The target was a HEAT repeat protein from Catellatospora, or possibly a single domain of it. Its site was a mostly helical surface, with a hydrophobic patch bordered by charged side chains.

Target sequence: MLYGPARSPLPQERRIAIFCTLHLLRQGQVEDTFALAEILAGDDHLMLASTTGGMLREAGKTDRARLLDYLDRNAATAPRVLLRAAIEHLEPEQRRHYLAFGR

Starting design, an 86-residue minibinder: MRRSRRRQERLLRLADRFVDLLLEGVRNGDPSRRFIRKLERQLRKFERLLHEFNEDDDEDLFEALIRILEAAREILRELRRRRSRR

A model of the two together, with the target as the first chain:
């Protein structure tokens, strides 16, 4: 359902796709957020990357282990703005760990 | 003619700006009254354009936009509640 808009050539549709999972995140349902973030992981459109990172940060409040797994797979290649937003609430050592990926 | 591409593009641009405001509202624990009124105005504008959207033209997009509307209403309610407590 949301995965079609996440692959749209229009960055506004891609942002809408992942943002609309916020409603589910507020109910404790993280699966669609992480699935969409995986689809969007390499997308370097600035506002989209920032949104994806923010959604990952919020999803990580419910499921930290899944956030860390996502970062393990994606931090080396993800846009830096995505990474910085996604790790905002991690402990300083964990933030330094992931910021060092891909350098 | 039916659901013109131009109208859909306008709705997408409005939704994009609205997402920016909603994200700011989520990050800001004590937003100004001016910010809340701006969010209210944009919500009303979004609702009007969405009522004109023919969901038969793009059911997946329509559903995504409805979920944004639901999230926006929840966020606005939360921000108003915080403000009235202090």
């Amino acid at each position: 359902m949301l995965y079609g808009p996440a692959r749209s050539p229009l960055p506004q549709e891609r942002r809408i796709a992942i943002f609309c999972t916020l409603h589910l995140l507020r109910q404790g349902q993280v699966e669609d957020t992480f699935a969409l973030a995986e689809i969007l992981a390499g997308d370097d459109h600035l506002m989209l990357a920032s949104t994806t990172g923010g959604m990952l940060r919020e999803a990580g409040k419910t499921d930290r282990a899944r956030l860390l797994d996502y970062l393990d797979r994606n931090a080396a290649t993800a846009p830096r703005v995505l990474l910085r937003a996604a790790i905002e609430h991690l402990e300083p050592e964990q933030r330094r760990h992931y910021l060092a990926f891909g350098r | 003619m039916r659901r013109s591409r131009r109208r859909q593009e306008r709705l997408l641009r409005l939704a994009d700006r609205f997402v920016d405001l909603l994200l700011e509202g989520v990050r800001n624990g004590d937003p100004s009254r001016r910010f809340i009124r701006k969010l209210e105005r944009q919500l009303r504008k979004f609702e009007r354009l969405l009522h004109e959207f023919n969901e038969d033209d793009d059911e997946d997009l329509f559903e995504a936009l409805i979920r944004i509307l639901e999230a926006a209403r929840e966020i606005l309610r939360e921000l108003r509640r915080r403000r009235s407590r202090r």

The binder's first and third helices covered target I16, F19 and C20, while salt bridges reached target R15, R26 and E88. All structures and outcomes here were computed, and remain plausible but untested predictions. Each round mutated the template, meaning the best binder so far, and was judged against it.

The first round combined L to S at position 22 with I to L at position 75, and the variant ranked worse. Binder L22, in the first helix, had rested against target F19, while I75, in the third, only grazed target L22. The mutated binder could not be placed reliably. A small polar serine probably covered the aromatic ring poorly, although the two mutations were not separated.

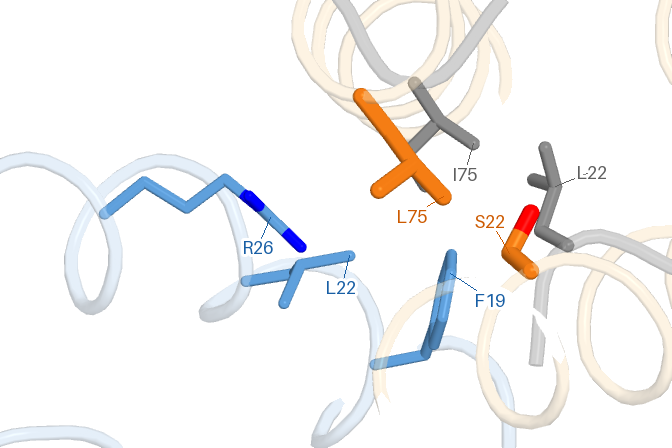
L to S at position 22 and I to L at position 75 near target F19, L22 and R26, with old side chains gray, new ones orange and target residues blue. The close-ups each come from a single predicted structure, whose polar contacts are dashed; the text goes by what most predictions agree on, which may be fewer bonds.

Round 2 changed D to Y at position 16, which reduced predicted binding. From the first helix, D16 had touched target Q12 and R15, making both a salt bridge and a backbone hydrogen bond with the arginine. With tyrosine, no dependable arrangement emerged, plausibly because a neutral ring could not replace the charge pair.

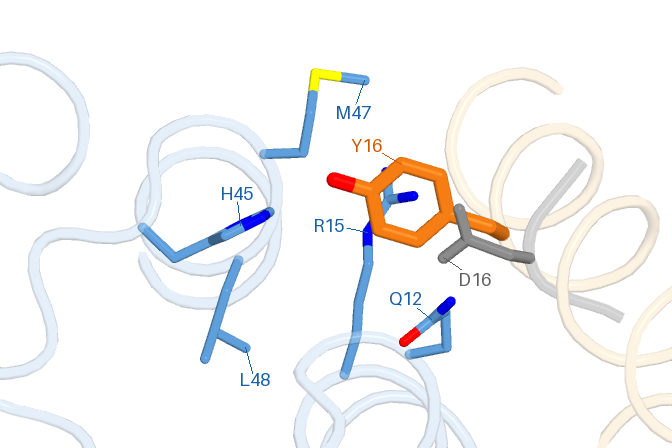
D to Y at position 16, with target Q12, R15, H45, M47 and L48.

In round 3, D to H at position 60 and E to Q at position 70 left predicted binding essentially unchanged. Both sat in the third helix. The histidine loosened the aspartate's contact with target P5, position 70 stayed at the fringe of target H23, and binder I75 settled against target L22. Neither acid seemed essential, and the template was kept.

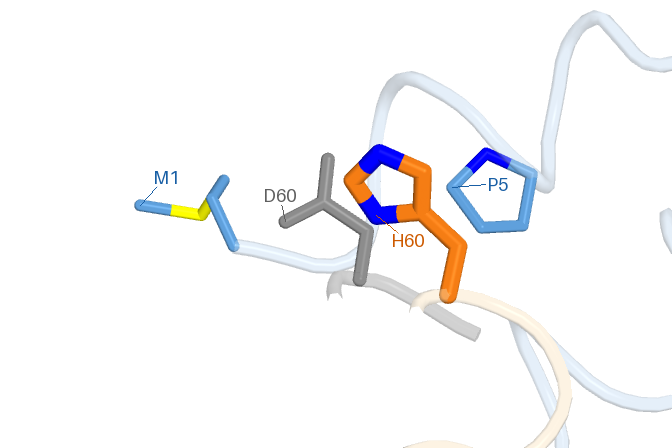
D to H at position 60, with target M1 and P5.

With V to R at position 26, round 4 gave weaker predicted binding. This first-helix valine had lightly brushed target L22 and E58. An arginine might in principle have paired with that glutamate, but the binder's placement became uncertain, leaving no contacts to explain the loss.

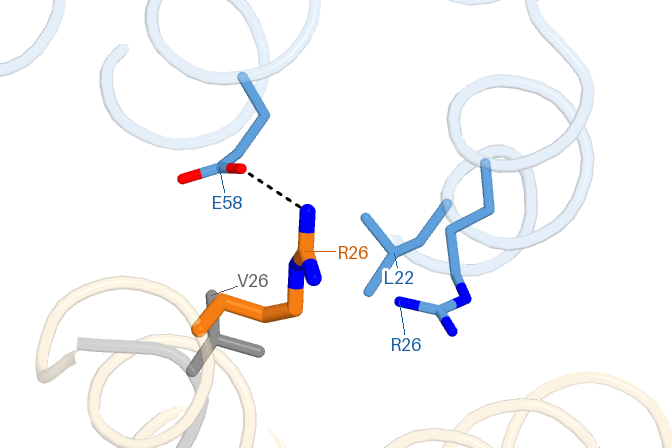
V to R at position 26, with target L22, R26 and E58.

Round 5 tried D to K at position 16 and ranked worse. As with tyrosine, the complex could not be modelled with confidence. Lysine removed the acid that had paired with target R15 and would have put a positive charge beside it, again suggesting that the salt bridge mattered.

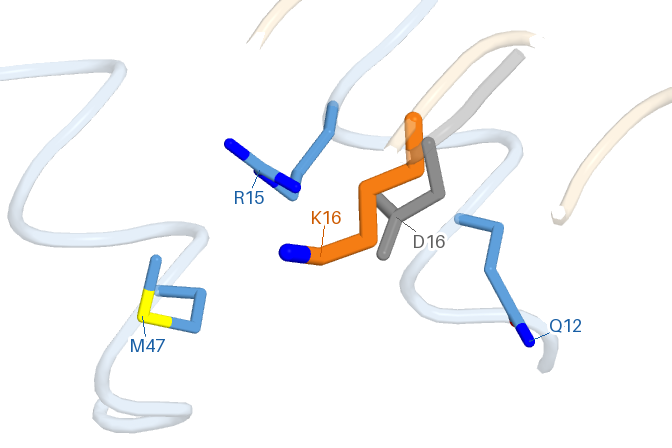
D to K at position 16, laid onto the template's pose beside target Q12, R15 and M47.

Round 6 paired M to S at position 1 with L to M at position 23, and predicted binding improved. The binder's first residue made no lasting contact in either form. In the first helix, L23 had lain against target F19 and T51; methionine kept F19 and reached G54 instead of T51, while binder L61 gained contact with target I16. A flexible side chain may have suited the shallow surface over a glycine, though neither mutation was tested alone. Both entered the template.

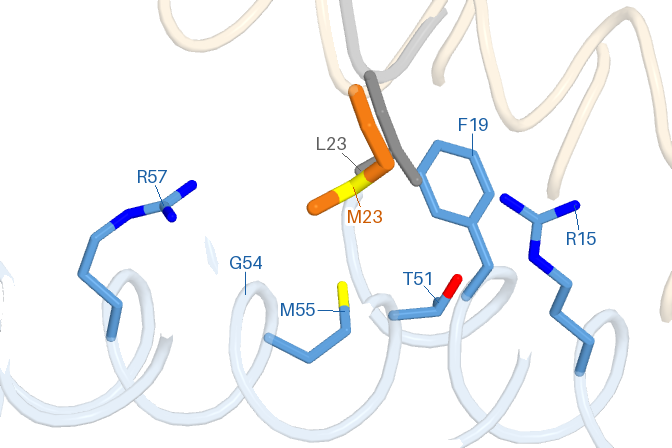
L to M at position 23, with target F19, T51, G54 and their neighbours.

After V to I at position 19 in round 7, the design ranked far better. The valine, on the first helix, had touched target R15 and F19. Isoleucine held both and added target I16. Its extra methyl group probably filled a gap over the hydrophobic patch while preserving the branched shape. This mutation was carried forward.

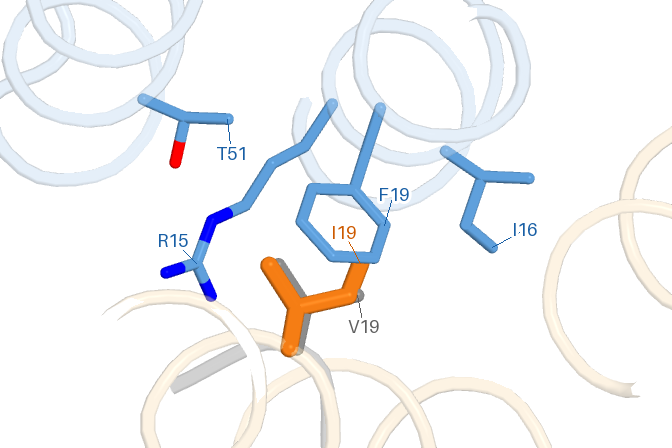
V to I at position 19, with target R15, I16, F19 and T51.

Round 8 made I to D at position 19 and R to E at position 27, and predicted binding was much weaker. No reliable placement was found. Aspartate would have buried a charge against target I16 and F19, while glutamate, further along the first helix, would have faced target E88, the arginine's former salt-bridge partner. Either could have contributed.

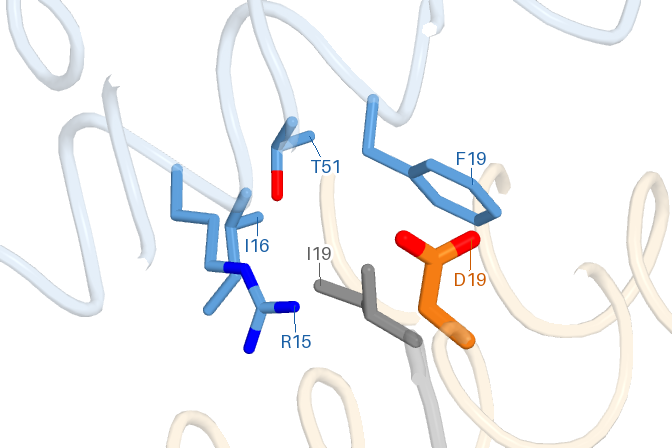
I to D at position 19, laid onto the template's pose beside target R15, I16, F19 and T51.

The mutation in round 9, D to W at position 16, reduced predicted binding. Tryptophan spread across target Q12, R15, H45 and M47 and kept the backbone hydrogen bond, but the salt bridge to R15 vanished, as did a hydrogen bond from binder Q8 to target E13. Taken with tyrosine and lysine, this implied that negative charge was worth more here than added surface.

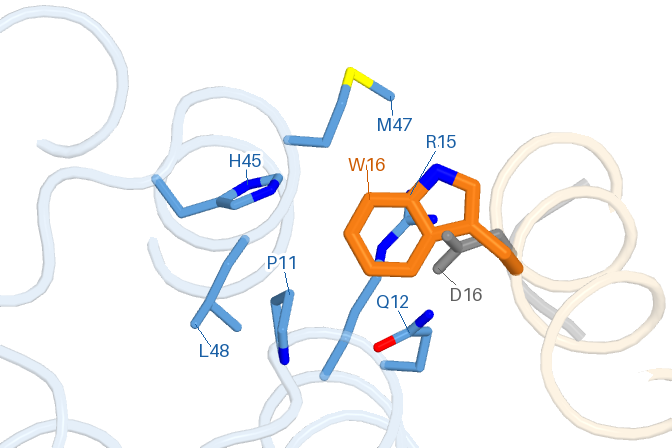
D to W at position 16, with target Q12, R15, H45 and M47.

Round 10 brought E to L at position 70 and E to K at position 74, and ranked about the same. On the third helix, position 70 lost its faint touch on target H23, and position 74 exchanged a hydrogen bond to that histidine for a glancing contact with target Q27. A new salt bridge from binder E78 to target R26 may have compensated. Neither mutation was retained.

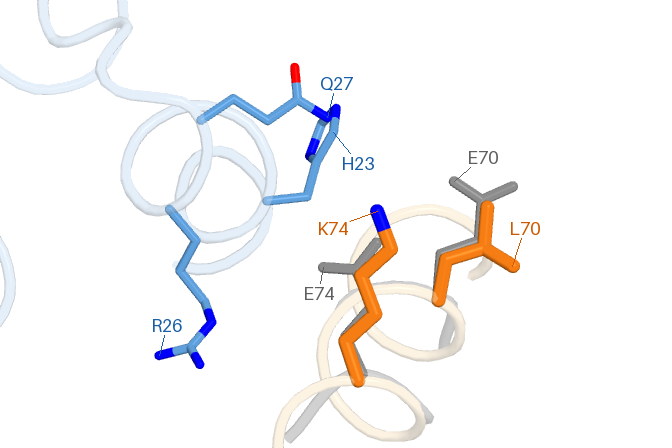
E to K at position 74 and E to L at position 70, with target H23, R26 and Q27.

When round 11 changed I to Y at position 75, predicted binding fell sharply. The isoleucine had leaned on target R26, whereas tyrosine hardly reached it, and the binder shifted on the target. The long, rigid ring was probably too large to fit the original arrangement.

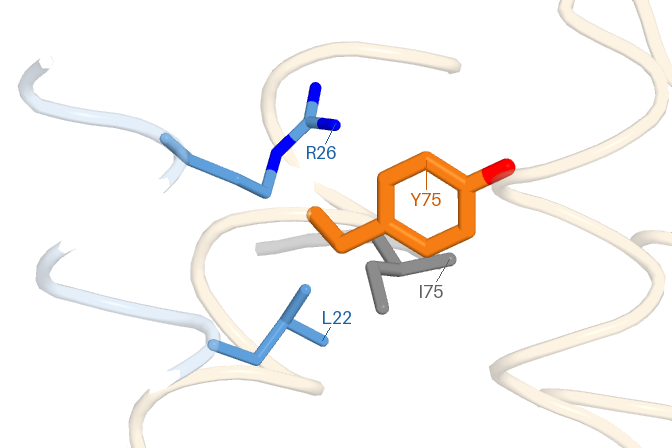
I to Y at position 75, with target L22 and R26.

Round 12 joined L to A at position 49 with E to K at position 70, giving stronger predicted binding. Position 49, in the second helix, had no steady contact with the target before or after, and the lysine gave up the glutamate's slight touch on target H23. The contacts did not explain the gain or show which mutation produced it. Both became part of the template.

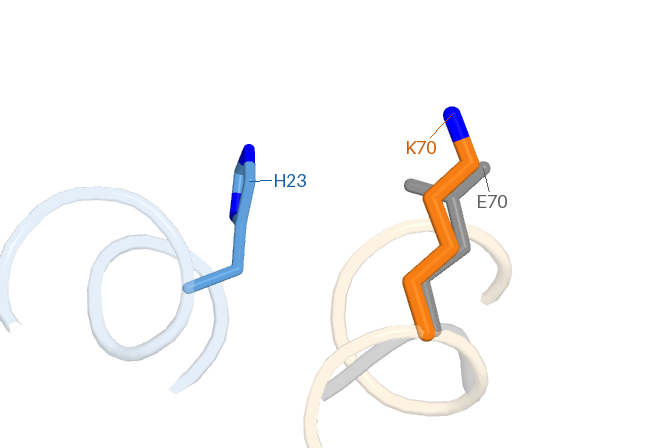
E to K at position 70, with target H23.

In round 13, A to I at position 71 ranked worse. This third-helix alanine had sat against target L22 and H23, and isoleucine added target F19 and C20. Elsewhere, however, binder Q8, A15 and D60 lost their respective contacts with target E13, I16 and P5. The larger side chain seemed to act as a wedge, gaining local contact while loosening the rest.

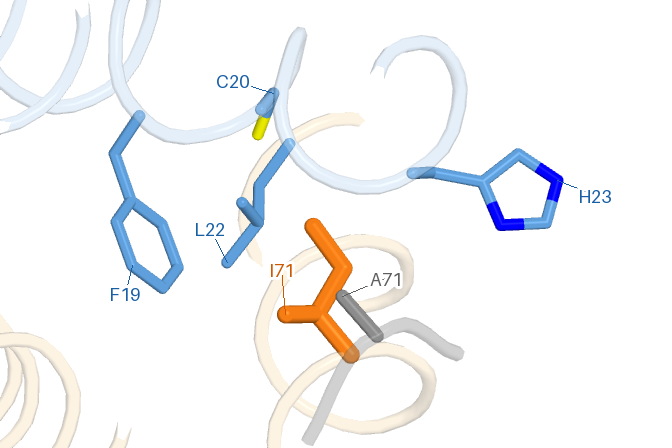
A to I at position 71, with target F19, C20, L22 and H23.

Round 14 combined L to A at position 22 with L to Q at position 65, and predicted binding was greatly reduced. Alanine still met target F19, but the third-helix glutamine only skimmed target Q12 and I16, where leucine had rested on I16. The binder moved, gaining contacts with target Q12 and F19 while its first helix lost others with target E13 and I16. Thinner hydrophobic cover was a likely cause, though the share of each mutation was unknown.

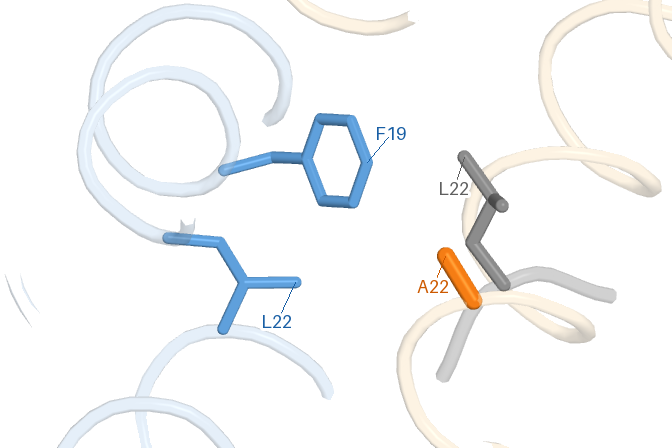
L to A at position 22, with target F19 and L22.

With D to V at position 58 and E to R at position 78, the variant of round 15 ranked far worse. Valine removed a loop aspartate that had sat near the like charge of target E13, and made no stable contact itself. In the third helix, arginine replaced a glutamate at the edge of target R26, bringing two positive charges together. That repulsion may have outweighed any relief, or the valine may have disturbed the loop.

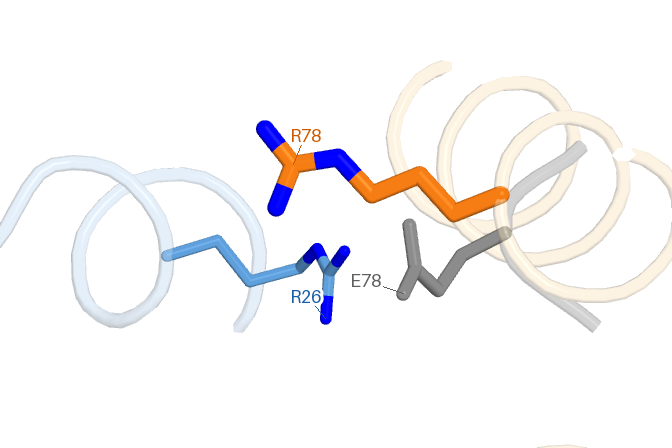
E to R at position 78, with target R26.

Round 16 changed R to V at position 67, and predicted binding became much weaker. Both side chains touched target C20 and H23 from the third helix. Binder M23 and R27 gained contacts, but Q8 and L61 lost target E13, and D60 lost target P5. Valine, which is short and less suited to helices, may have altered how this helix was seated.

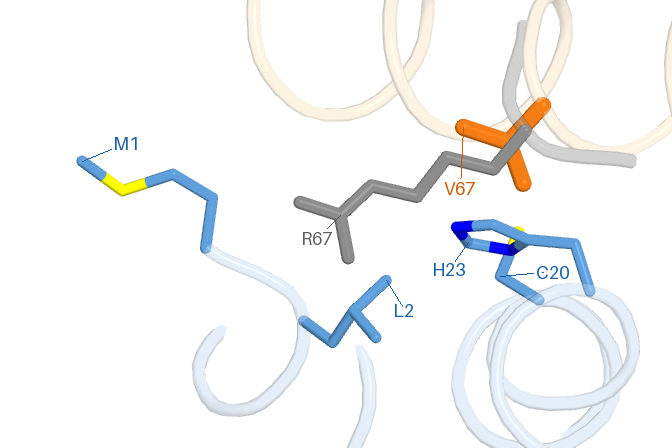
R to V at position 67, with target M1, L2, C20 and H23.

Changing Q to K at position 8 in round 17 made no appreciable difference to predicted binding. Early in the first helix, a hydrogen bond to target E13 became a salt bridge. At the rim of an interface, where water competes for charged groups, the two may have been of similar value. The template kept its glutamine.

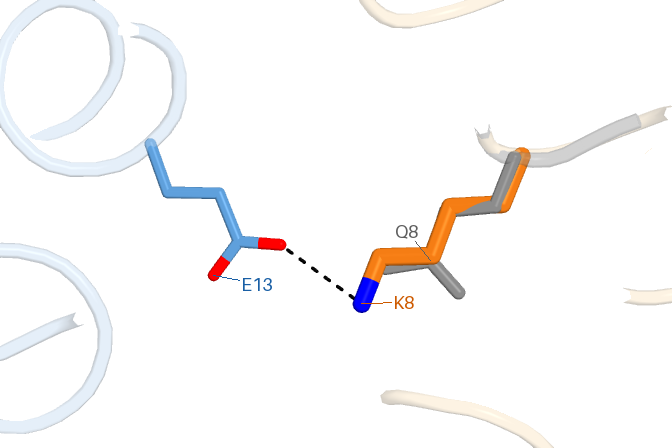
Q to K at position 8, with target E13.

Round 18 introduced R to Y at position 27 and L to F at position 65, and ranked worse. Tyrosine replaced the repulsion from target R57 with a hydrogen bond, but gave up the salt bridge to target E88. Phenylalanine stayed on target I16, while binder D16 and V26 lost their contacts with target Q12 and E58, respectively. The missing charge pair or the added bulk could have been responsible.

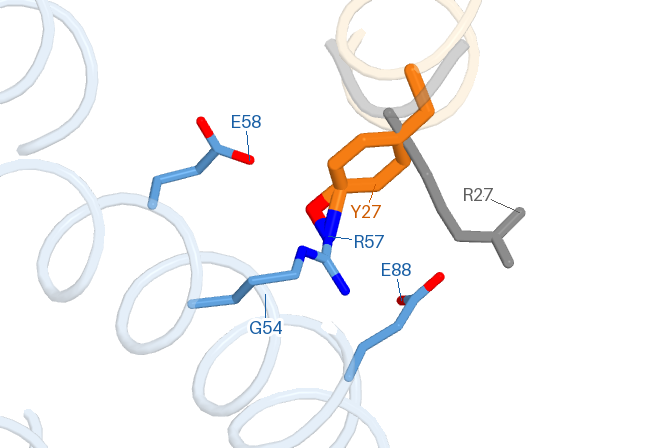
R to Y at position 27, with target G54, R57, E58 and E88.

In round 19, A to L at position 64 strongly reduced predicted binding. The third-helix alanine had fitted against target C20, whereas leucine lay against target P5 and I16. Binder M23 gained target M55, but Q8 and L12 lost target E13, and A15 lost target I16. As at position 71, extra bulk in a close-fitting spot appeared to lift the start of the first helix away.

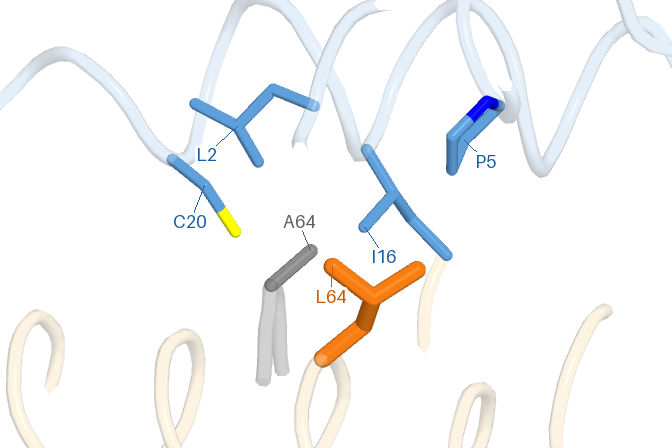
A to L at position 64, with target L2, P5, I16 and C20.

The best design overall was the template from round 12. It carried M to S at position 1, V to I at position 19, L to M at position 23, L to A at position 49 and E to K at position 70. It ranked far better than the starting design, and its interface was predicted with confidence.

Final design: SRRSRRRQERLLRLADRFIDLLMEGVRNGDPSRRFIRKLERQLRKFERALHEFNEDDDEDLFEALIRILKAAREILRELRRRRSRR

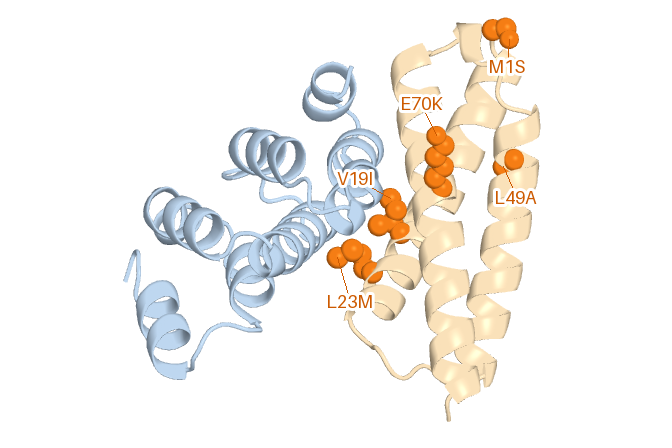
The final complex, with the target pale blue, the binder pale orange and the side chains that differ from the start as orange spheres.

For this target, the predictions favored close hydrophobic cover of its I16, F19 and C20. Isoleucine at binder position 19 gave the clearest gain, supported by binder A15, L22, L61, L65 and I68. Methionine suited position 23, although its benefit was seen only alongside another mutation. Alanine was preferred at positions 64 and 71, where the third helix ran close to the target, as were arginine over valine at 67 and isoleucine over tyrosine at 75.

Around that core, the predictions favored complementary charges: aspartate at binder position 16, with D20 nearby, facing target R15, and probably arginine at 27 facing target E88. Binder positions 8, 60, 70 and 74 tolerated the substitutions tried. The changes to avoid were losing the acid at 16, adding bulk at 64, 71 or 75, and placing arginine at 26. Paired mutations also argued, less directly, against polar side chains at 19, 22 or 65, and against a positive charge at 78 beside target R26.